Scientist: What surface does the binder cover on this target, a dehydratase from Halobacteria?

Colleague: A mostly helical patch, with hydrophobic side chains in the middle and charged ones around the rim. The structures and outcomes here all come from a structural model, so they are plausible predictions that no measurement has confirmed.

Scientist: The target sequence is MDAPSQGDTYTFERTFTREDVEQFAEVSQDTQARHTEPDEDGRLMVHGLLTATLPTKIGGDLDVLAASMEFEFTRPVYTGDTVTCVCTVESVEERPQRYDLSIDTVCRNESETVVLRATIDGHIWKD

The starting binder, a nanobody, is DVQLQASGGGSVQAGGSLRLSCVASQNISSFLFMGWYRQVPGSQRERVALIFAMMTNYAGSVEGRFTISRDNAKNSIYLQMNNLKPEDSAVYYCRAYEGSTYWGQGTQVTVSS

Numbering runs sequentially along each chain, with no antibody scheme. How do they meet?

Colleague: In CDR1, Ser29 hydrogen-bonds to the target's Asp61, Leu32 rests on its Leu50 and Thr53, and Phe33 on its Gln23 and Val27. CDR2 covers the target's Phe24, Val27 and Met69. In CDR3, Arg95, Tyr97 and Glu98 bond to the target's Gln23, Asp20 and Arg14, respectively.

Scientist: Taking that as the parent sequence, the best so far, what about binder edits phenylalanine 52 to leucine and glycine 99 to serine?

Colleague: The variant is a poorer predicted binder. Phe52 lies against the target's Phe24, Val27 and Ser28, and the smaller leucine misses Ser28. Binder Phe33 also loses Val27, while Ser99 only grazes the target's Arg14. Thinner packing may be the cost.

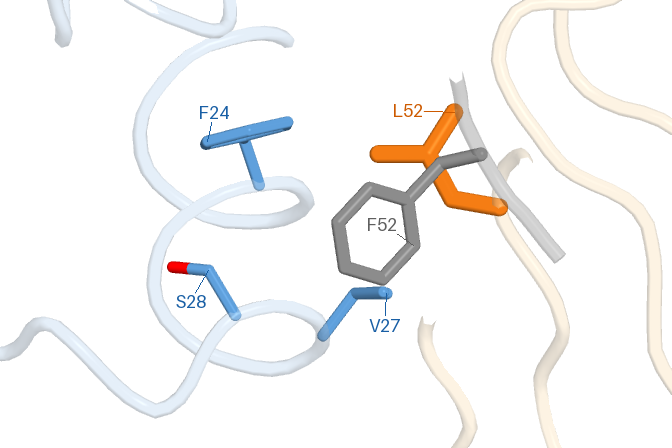
Phenylalanine 52 to leucine near target Phe24, Val27 and Ser28, with the old side chain gray, the new orange and target residues blue. Here and below, any dashes link polar atoms that lie close in one sampled model; the text follows the consensus of the predictions, so the two can differ.

Scientist: And leucine 32 to glycine, phenylalanine 33 to tryptophan and arginine 95 to lysine?

Colleague: Together they are predicted to diminish binding sharply, and the model cannot place the binder reliably. Glycine removes a side chain lying on the target's Leu50 and Thr53, tryptophan adds bulk by its Val27, and lysine may not reach its Gln23. Any could be responsible.

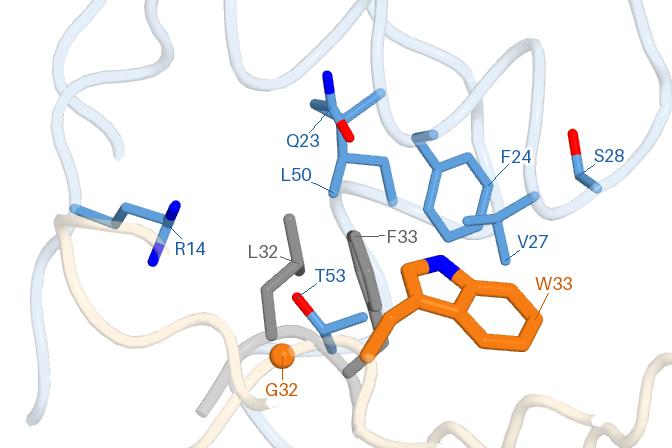
Leucine 32 to glycine and phenylalanine 33 to tryptophan, overlaid on the parent pose near target Val27, Leu50 and Thr53.

Scientist: What if phenylalanine 33 to tryptophan comes with serine 30 to arginine?

Colleague: That falls far behind in the prediction, again without a dependable pose. Ser30 has no stable contact to lose, so I suspect tryptophan fits poorly against the target's Gln23 and Val27, though arginine could also interfere.

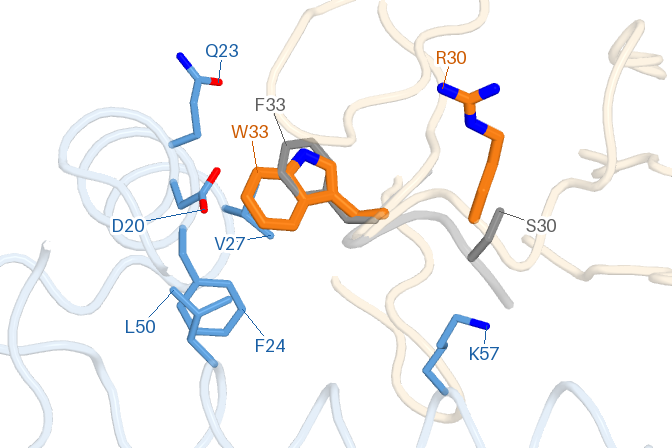
Serine 30 to arginine and phenylalanine 33 to tryptophan near target Gln23, Val27 and Lys57.

Scientist: How about alanine 53 to tyrosine in CDR2, with threonine 101 to valine in CDR3?

Colleague: This pair is predicted to boost binding and becomes the parent sequence. Alanine hardly reaches the target's Thr53 and Thr56, whereas the tyrosine ring lies against both and against Lys57. Val101 just brushes the target's Gln23. The pose shifts: binder Ser29 gains a hydrogen bond to Lys57, Leu32 picks up Arg14 and Asp20, and Phe52 leaves Val27. Filling the space at 53 seems the likelier cause, though the edits aren't separated.

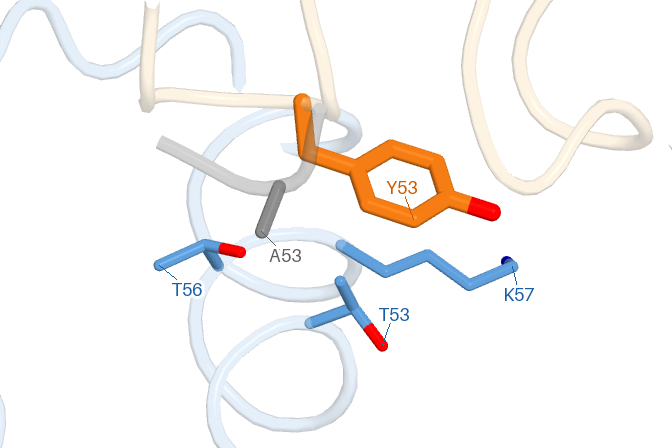
Alanine 53 to tyrosine by target Thr53, Thr56 and Lys57, with the old binder overlaid on the new pose.

Scientist: From there, phenylalanine 52 to leucine and methionine 55 to leucine?

Colleague: It is a much poorer predicted binder. Leu52 keeps the target's Phe24 and Thr53, but where Met55 touches its Ala52, Thr53, Thr56 and Phe71, the branched leucine meets only Thr56 and Met69. Binder Ser29 also loses its bonds to Lys57 and Asp61, so the disturbance appears to spread beyond CDR2.

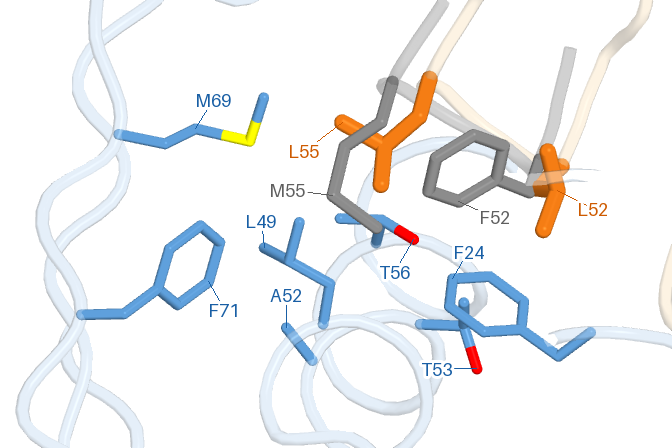
Phenylalanine 52 to leucine and methionine 55 to leucine near target Phe24, Thr56 and Phe71.

Scientist: And phenylalanine 52 to leucine with glutamate 98 to aspartate?

Colleague: That comes out far behind in the prediction, with no trustworthy pose. The shorter aspartate could lose the salt bridge to the target's Arg14 just as leucine reduces the bulk against its Phe24, but that is a guess.

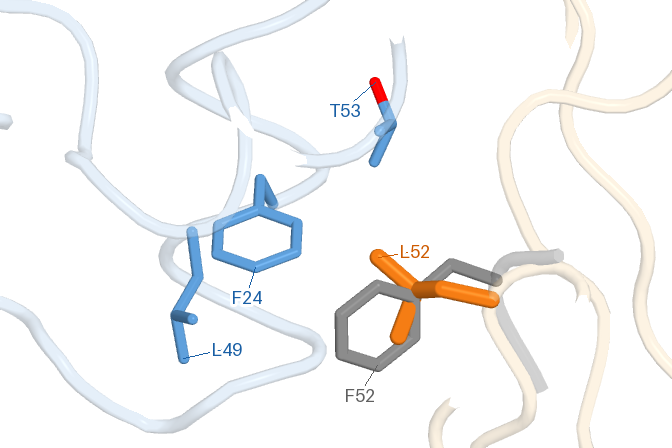
Phenylalanine 52 to leucine beside target Phe24, Leu49 and Thr53.

Scientist: What about isoleucine 28 to valine with phenylalanine 52 to leucine?

Colleague: This is a better predicted binder, and both edits carry forward. Leu52 keeps the target's Phe24 and Thr53, and binder Val101 now settles against Gln23. Position 28 has no lasting contact either way, so the contacts explain little. Leucine's effect at 52 evidently depends on the accompanying residues.

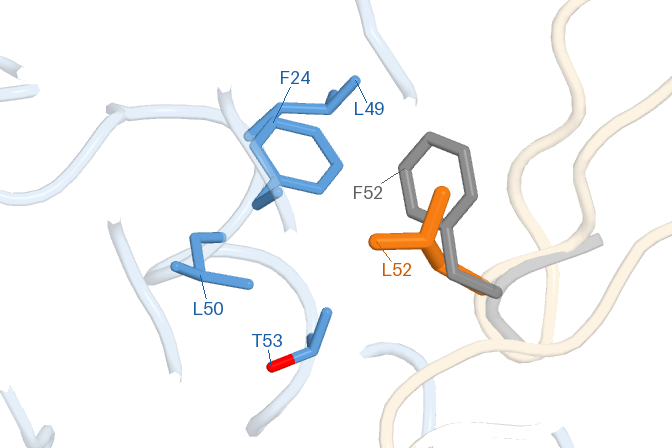
Phenylalanine 52 to leucine among target Phe24, Leu49, Leu50 and Thr53.

Scientist: Next, methionine 55 to leucine with asparagine 57 to aspartate?

Colleague: Predicted binding is about unchanged, so the parent sequence stays. Leucine gives up the target's Leu49, Ala52 and Thr53, keeps Thr56 and Phe71, and adds Met69. Binder position 57 stays clear of the target. Leucine at 55 can thus be tolerated, perhaps when it still reaches Phe71.

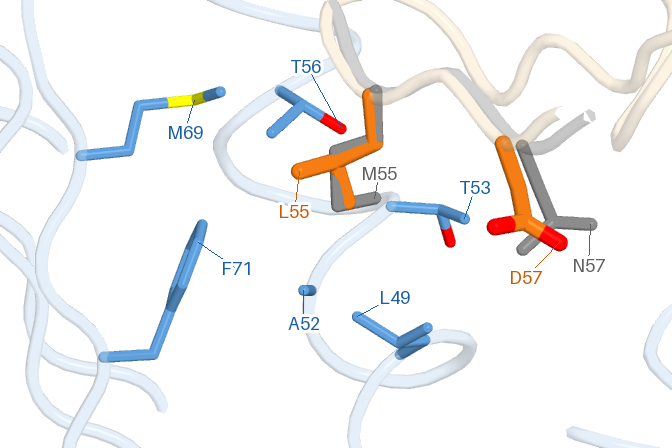
Methionine 55 to leucine and asparagine 57 to aspartate, with target Leu49, Thr56, Met69 and Phe71.

Scientist: And serine 30 to asparagine, asparagine 57 to aspartate and glutamate 98 to aspartate?

Colleague: The variant comes out ahead in the prediction and is the new parent sequence. None of the new side chains holds a steady contact, and the salt bridge from position 98 to the target's Arg14 disappears. Binder Tyr53 now hydrogen-bonds to that arginine, which may compensate. The salt bridge looks dispensable here, but no single edit can take the credit.

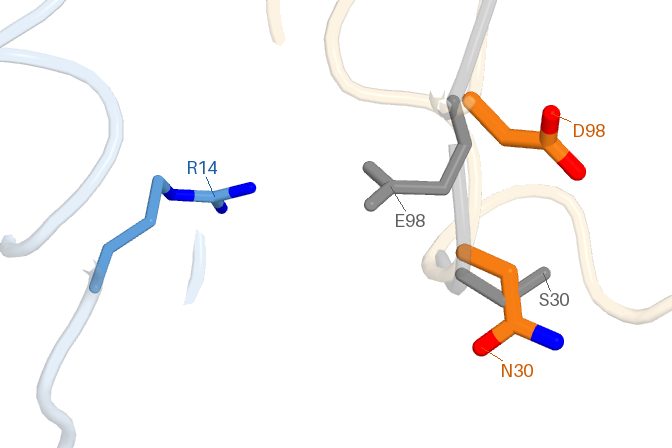
Serine 30 to asparagine and glutamate 98 to aspartate, with target Arg14.

Scientist: What happens with tyrosine 53 to phenylalanine and tyrosine 97 to phenylalanine?

Colleague: They are predicted to diminish binding greatly, and the pose becomes uncertain. Both rings remain, but both hydroxyls go. In the parent sequence, Tyr53 hydrogen-bonds to the target's Arg14, and Tyr97 to the side chain and backbone of its Asp20. At least one hydroxyl probably matters.

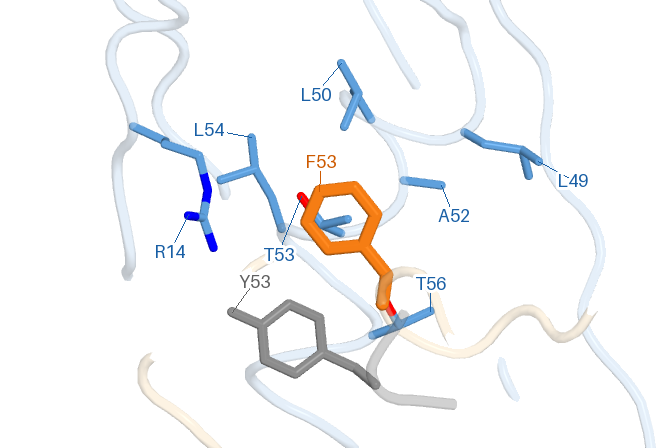
Tyrosine 53 to phenylalanine, overlaid on the parent pose near target Arg14, Thr53 and Thr56.

Scientist: And tyrosine 53 to glycine, methionine 55 to leucine and aspartate 57 to asparagine?

Colleague: That is a far poorer predicted binder. Glycine only skims the surface the ring covered, and Leu55 is left with the target's Thr56 and Met69. New backbone hydrogen bonds form to its Thr56 and Lys57, but binder Ser29 loses its side-chain bonds. The backbone contacts apparently cannot replace what is lost.

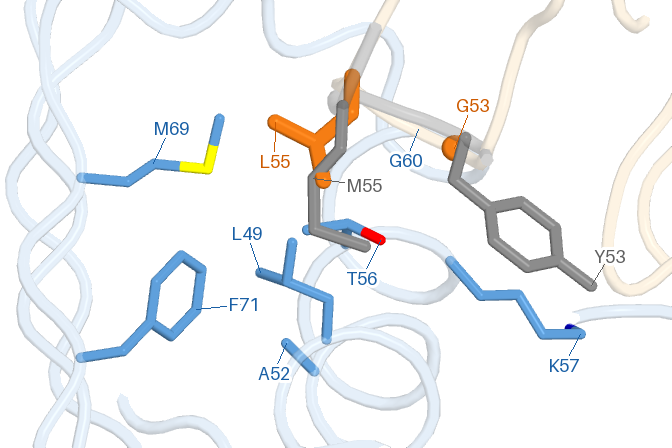
Tyrosine 53 to glycine and methionine 55 to leucine near target Thr56, Lys57 and Met69.

Scientist: How about leucine 52 to valine with tyrosine 53 to aspartate?

Colleague: The prediction puts it far behind, with no reliable placement. Valine has less reach toward the target's Phe24. Aspartate might seem a match for its Arg14 and Lys57, but likely cannot replace a ring spread across Thr53 and Thr56.

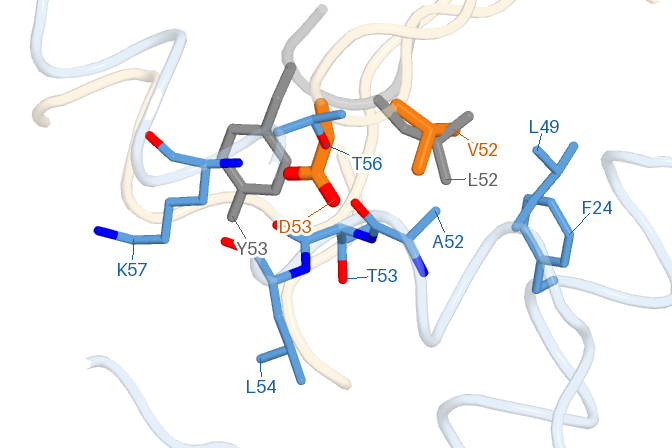
Leucine 52 to valine and tyrosine 53 to aspartate, overlaid on the parent pose near target Phe24, Thr53 and Lys57.

Scientist: And leucine 52 to isoleucine, tyrosine 53 to methionine and methionine 55 to tyrosine?

Colleague: These are predicted to diminish binding substantially. Ile52 keeps leucine's partners, but Met53 meets only the target's Thr56 and Gly59, with no bond to Arg14, and Tyr55 retains just Leu49. The binder's framework picks up the target's Val27 while Leu32 loses Asp20 and Leu50, suggesting that the ring and flexible chain cannot trade places without unseating the binder.

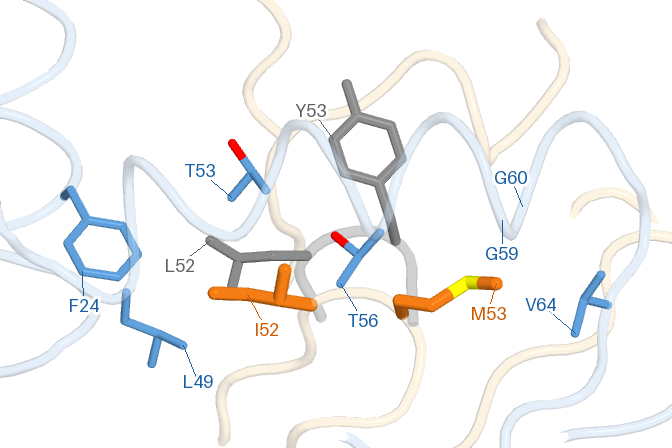
Leucine 52 to isoleucine and tyrosine 53 to methionine near target Phe24, Thr56 and Gly59.

Scientist: What about tyrosine 53 to alanine, glycine 99 to serine and valine 101 to serine?

Colleague: Predicted binding drops steeply. Ala53 scarcely reaches the target's Thr56, Ser101 lets go of its Gln23, and Ser99 makes only glancing contacts. Binder Met54 loses Gly60 and Val64. Asp98 gains a salt bridge to the target's Arg14, seemingly too little to offset the missing packing.

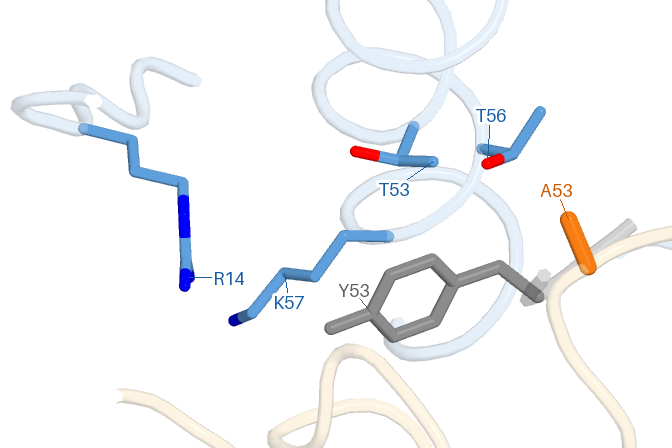
Tyrosine 53 to alanine by target Arg14, Thr53, Thr56 and Lys57.

Scientist: And phenylalanine 33 to glutamate with leucine 52 to tyrosine?

Colleague: It is a much poorer predicted binder, whose pose the model cannot settle. Phe33 now covers the target's Gln23, Phe24, Val27 and Leu50, a largely greasy surface where burying a charge should be costly. Tyrosine at 52 may also crowd that Phe24.

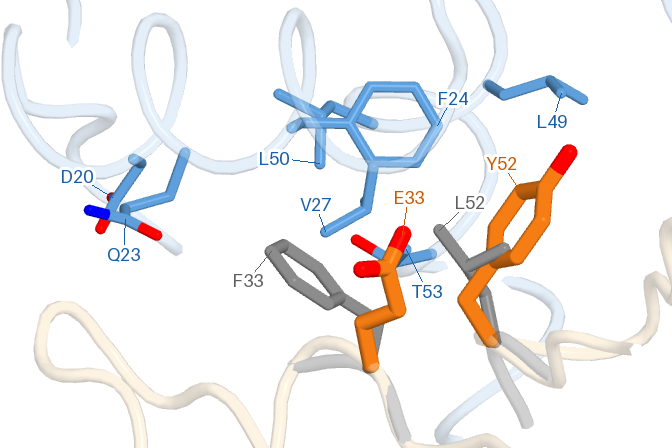
Phenylalanine 33 to glutamate and leucine 52 to tyrosine, overlaid on the parent pose near target Phe24, Val27 and Leu50.

Scientist: How about leucine 50 to glutamate, leucine 52 to alanine and tyrosine 53 to tryptophan?

Colleague: This lands far behind in the prediction, without a credible pose. Both binder leucines cover the target's Phe24, so a charge and a methyl group probably leave it poorly matched. Tryptophan also lacks the hydroxyl that tyrosine can offer the target's Arg14.

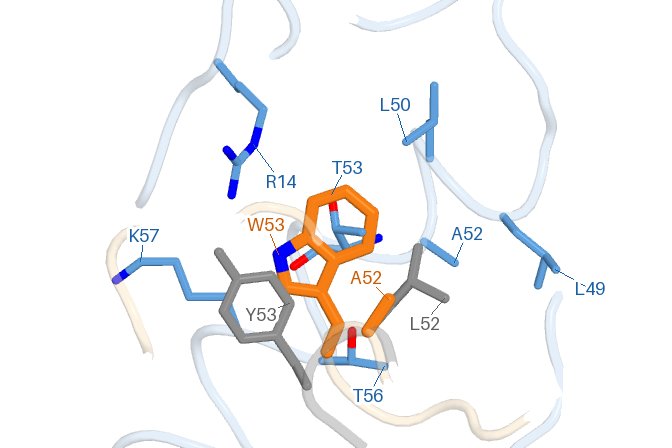
Leucine 52 to alanine and tyrosine 53 to tryptophan, overlaid on the parent pose near target Arg14, Leu50 and Thr53.

Scientist: And phenylalanine 33 to asparagine with tyrosine 97 to glutamate?

Colleague: The pair is predicted to diminish binding severely, leaving the placement in doubt. Asparagine is small and polar for the hydrophobic center. Tyr97 lies along the target's Glu19, Asp20 and Gln23, where the two acids would likely repel a glutamate.

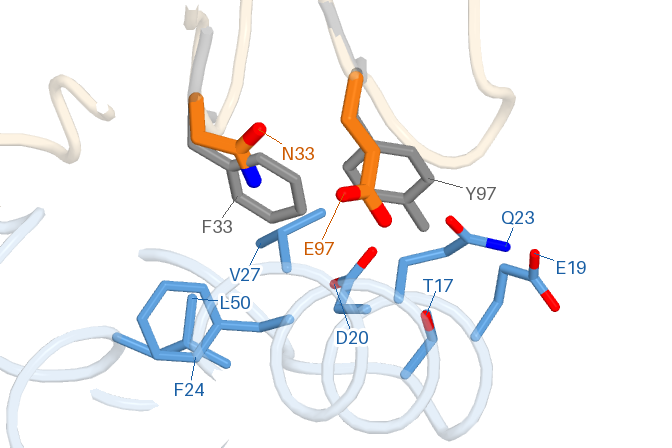
Phenylalanine 33 to asparagine and tyrosine 97 to glutamate, overlaid on the parent pose near target Glu19, Asp20 and Phe24.

Scientist: What about serine 29 to isoleucine with tyrosine 97 to lysine?

Colleague: That is a far poorer predicted binder, with no clear pose. Isoleucine cannot make Ser29's side-chain hydrogen bonds to the target's Lys57 and Asp61. Lysine complements the acids near binder position 97, but gives up the ring and hydroxyl, so charge alone may not suffice.

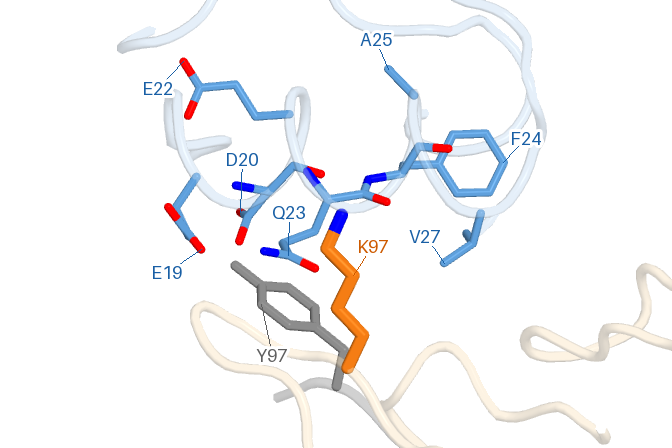
Tyrosine 97 to lysine, overlaid on the parent pose near target Glu19, Asp20 and Gln23.

Scientist: And tyrosine 53 to aspartate with methionine 55 to isoleucine?

Colleague: It comes out far behind in the prediction, and no convincing pose emerges. Aspartate again removes the ring from the target's Thr53, Thr56 and Lys57, while the shorter, branched isoleucine may not follow methionine's path between its Leu49 and Phe71.

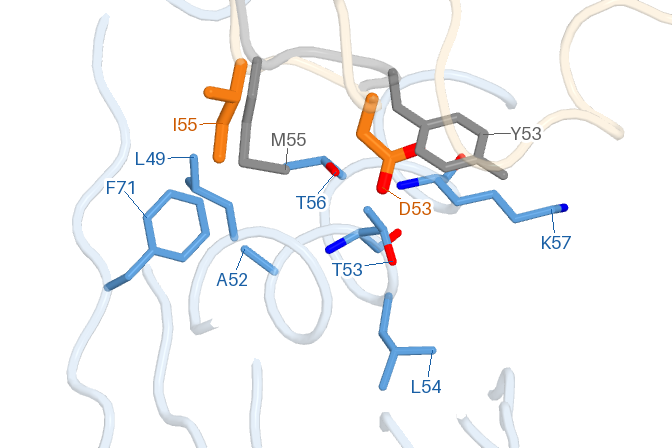
Tyrosine 53 to aspartate and methionine 55 to isoleucine, overlaid on the parent pose near target Leu49, Thr56 and Phe71.

Scientist: Which design is best overall?

Colleague: The one carrying Val28, Asn30, Leu52, Tyr53, Asp57, Asp98 and Val101. It is a far better predicted binder than the start, with a confidently modelled interface. Its sequence is DVQLQASGGGSVQAGGSLRLSCVASQNVSNFLFMGWYRQVPGSQRERVALILYMMTDYAGSVEGRFTISRDNAKNSIYLQMNNLKPEDSAVYYCRAYDGSVYWGQGTQVTVSS

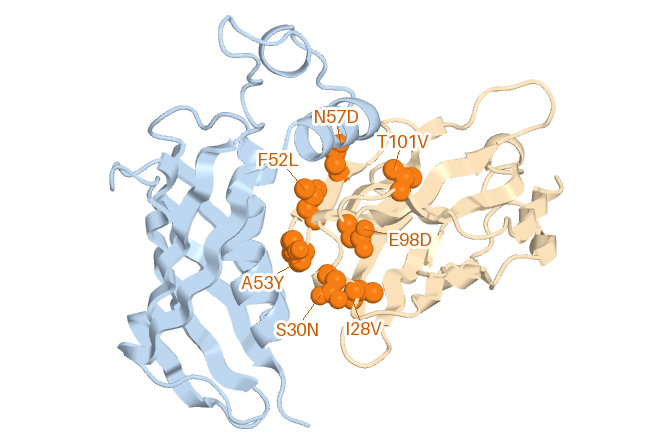
The final complex, with the target pale blue, the binder pale orange and side chains that differ from the start as orange spheres.

Scientist: So what does this target want from a binder?

Colleague: The predictions favor hydrophobic cover over the target's Phe24, Val27, Leu50 and Thr53, supplied by binder Leu32, Phe33, Leu50 and Leu52. Beside these, binder Met54 spreads over Val64, Met69 and Ile120, and Met55 reaches Leu49 and Phe71, though leucine there is sometimes tolerated.

At the rim they favor tyrosines that both pack and hydrogen-bond: Tyr53 toward the target's Arg14, and Tyr97 toward its Asp20. Binder Ser29 offers a small hydroxyl to Lys57 and Asp61, while Arg95 and Val101 meet Gln23.

Since the edits come in groups, the cautions are inferences. The predictions argue against putting charges in the hydrophobic center, tryptophan at binder position 33, or other residues in place of those tyrosines, and against prizing a salt bridge above close packing.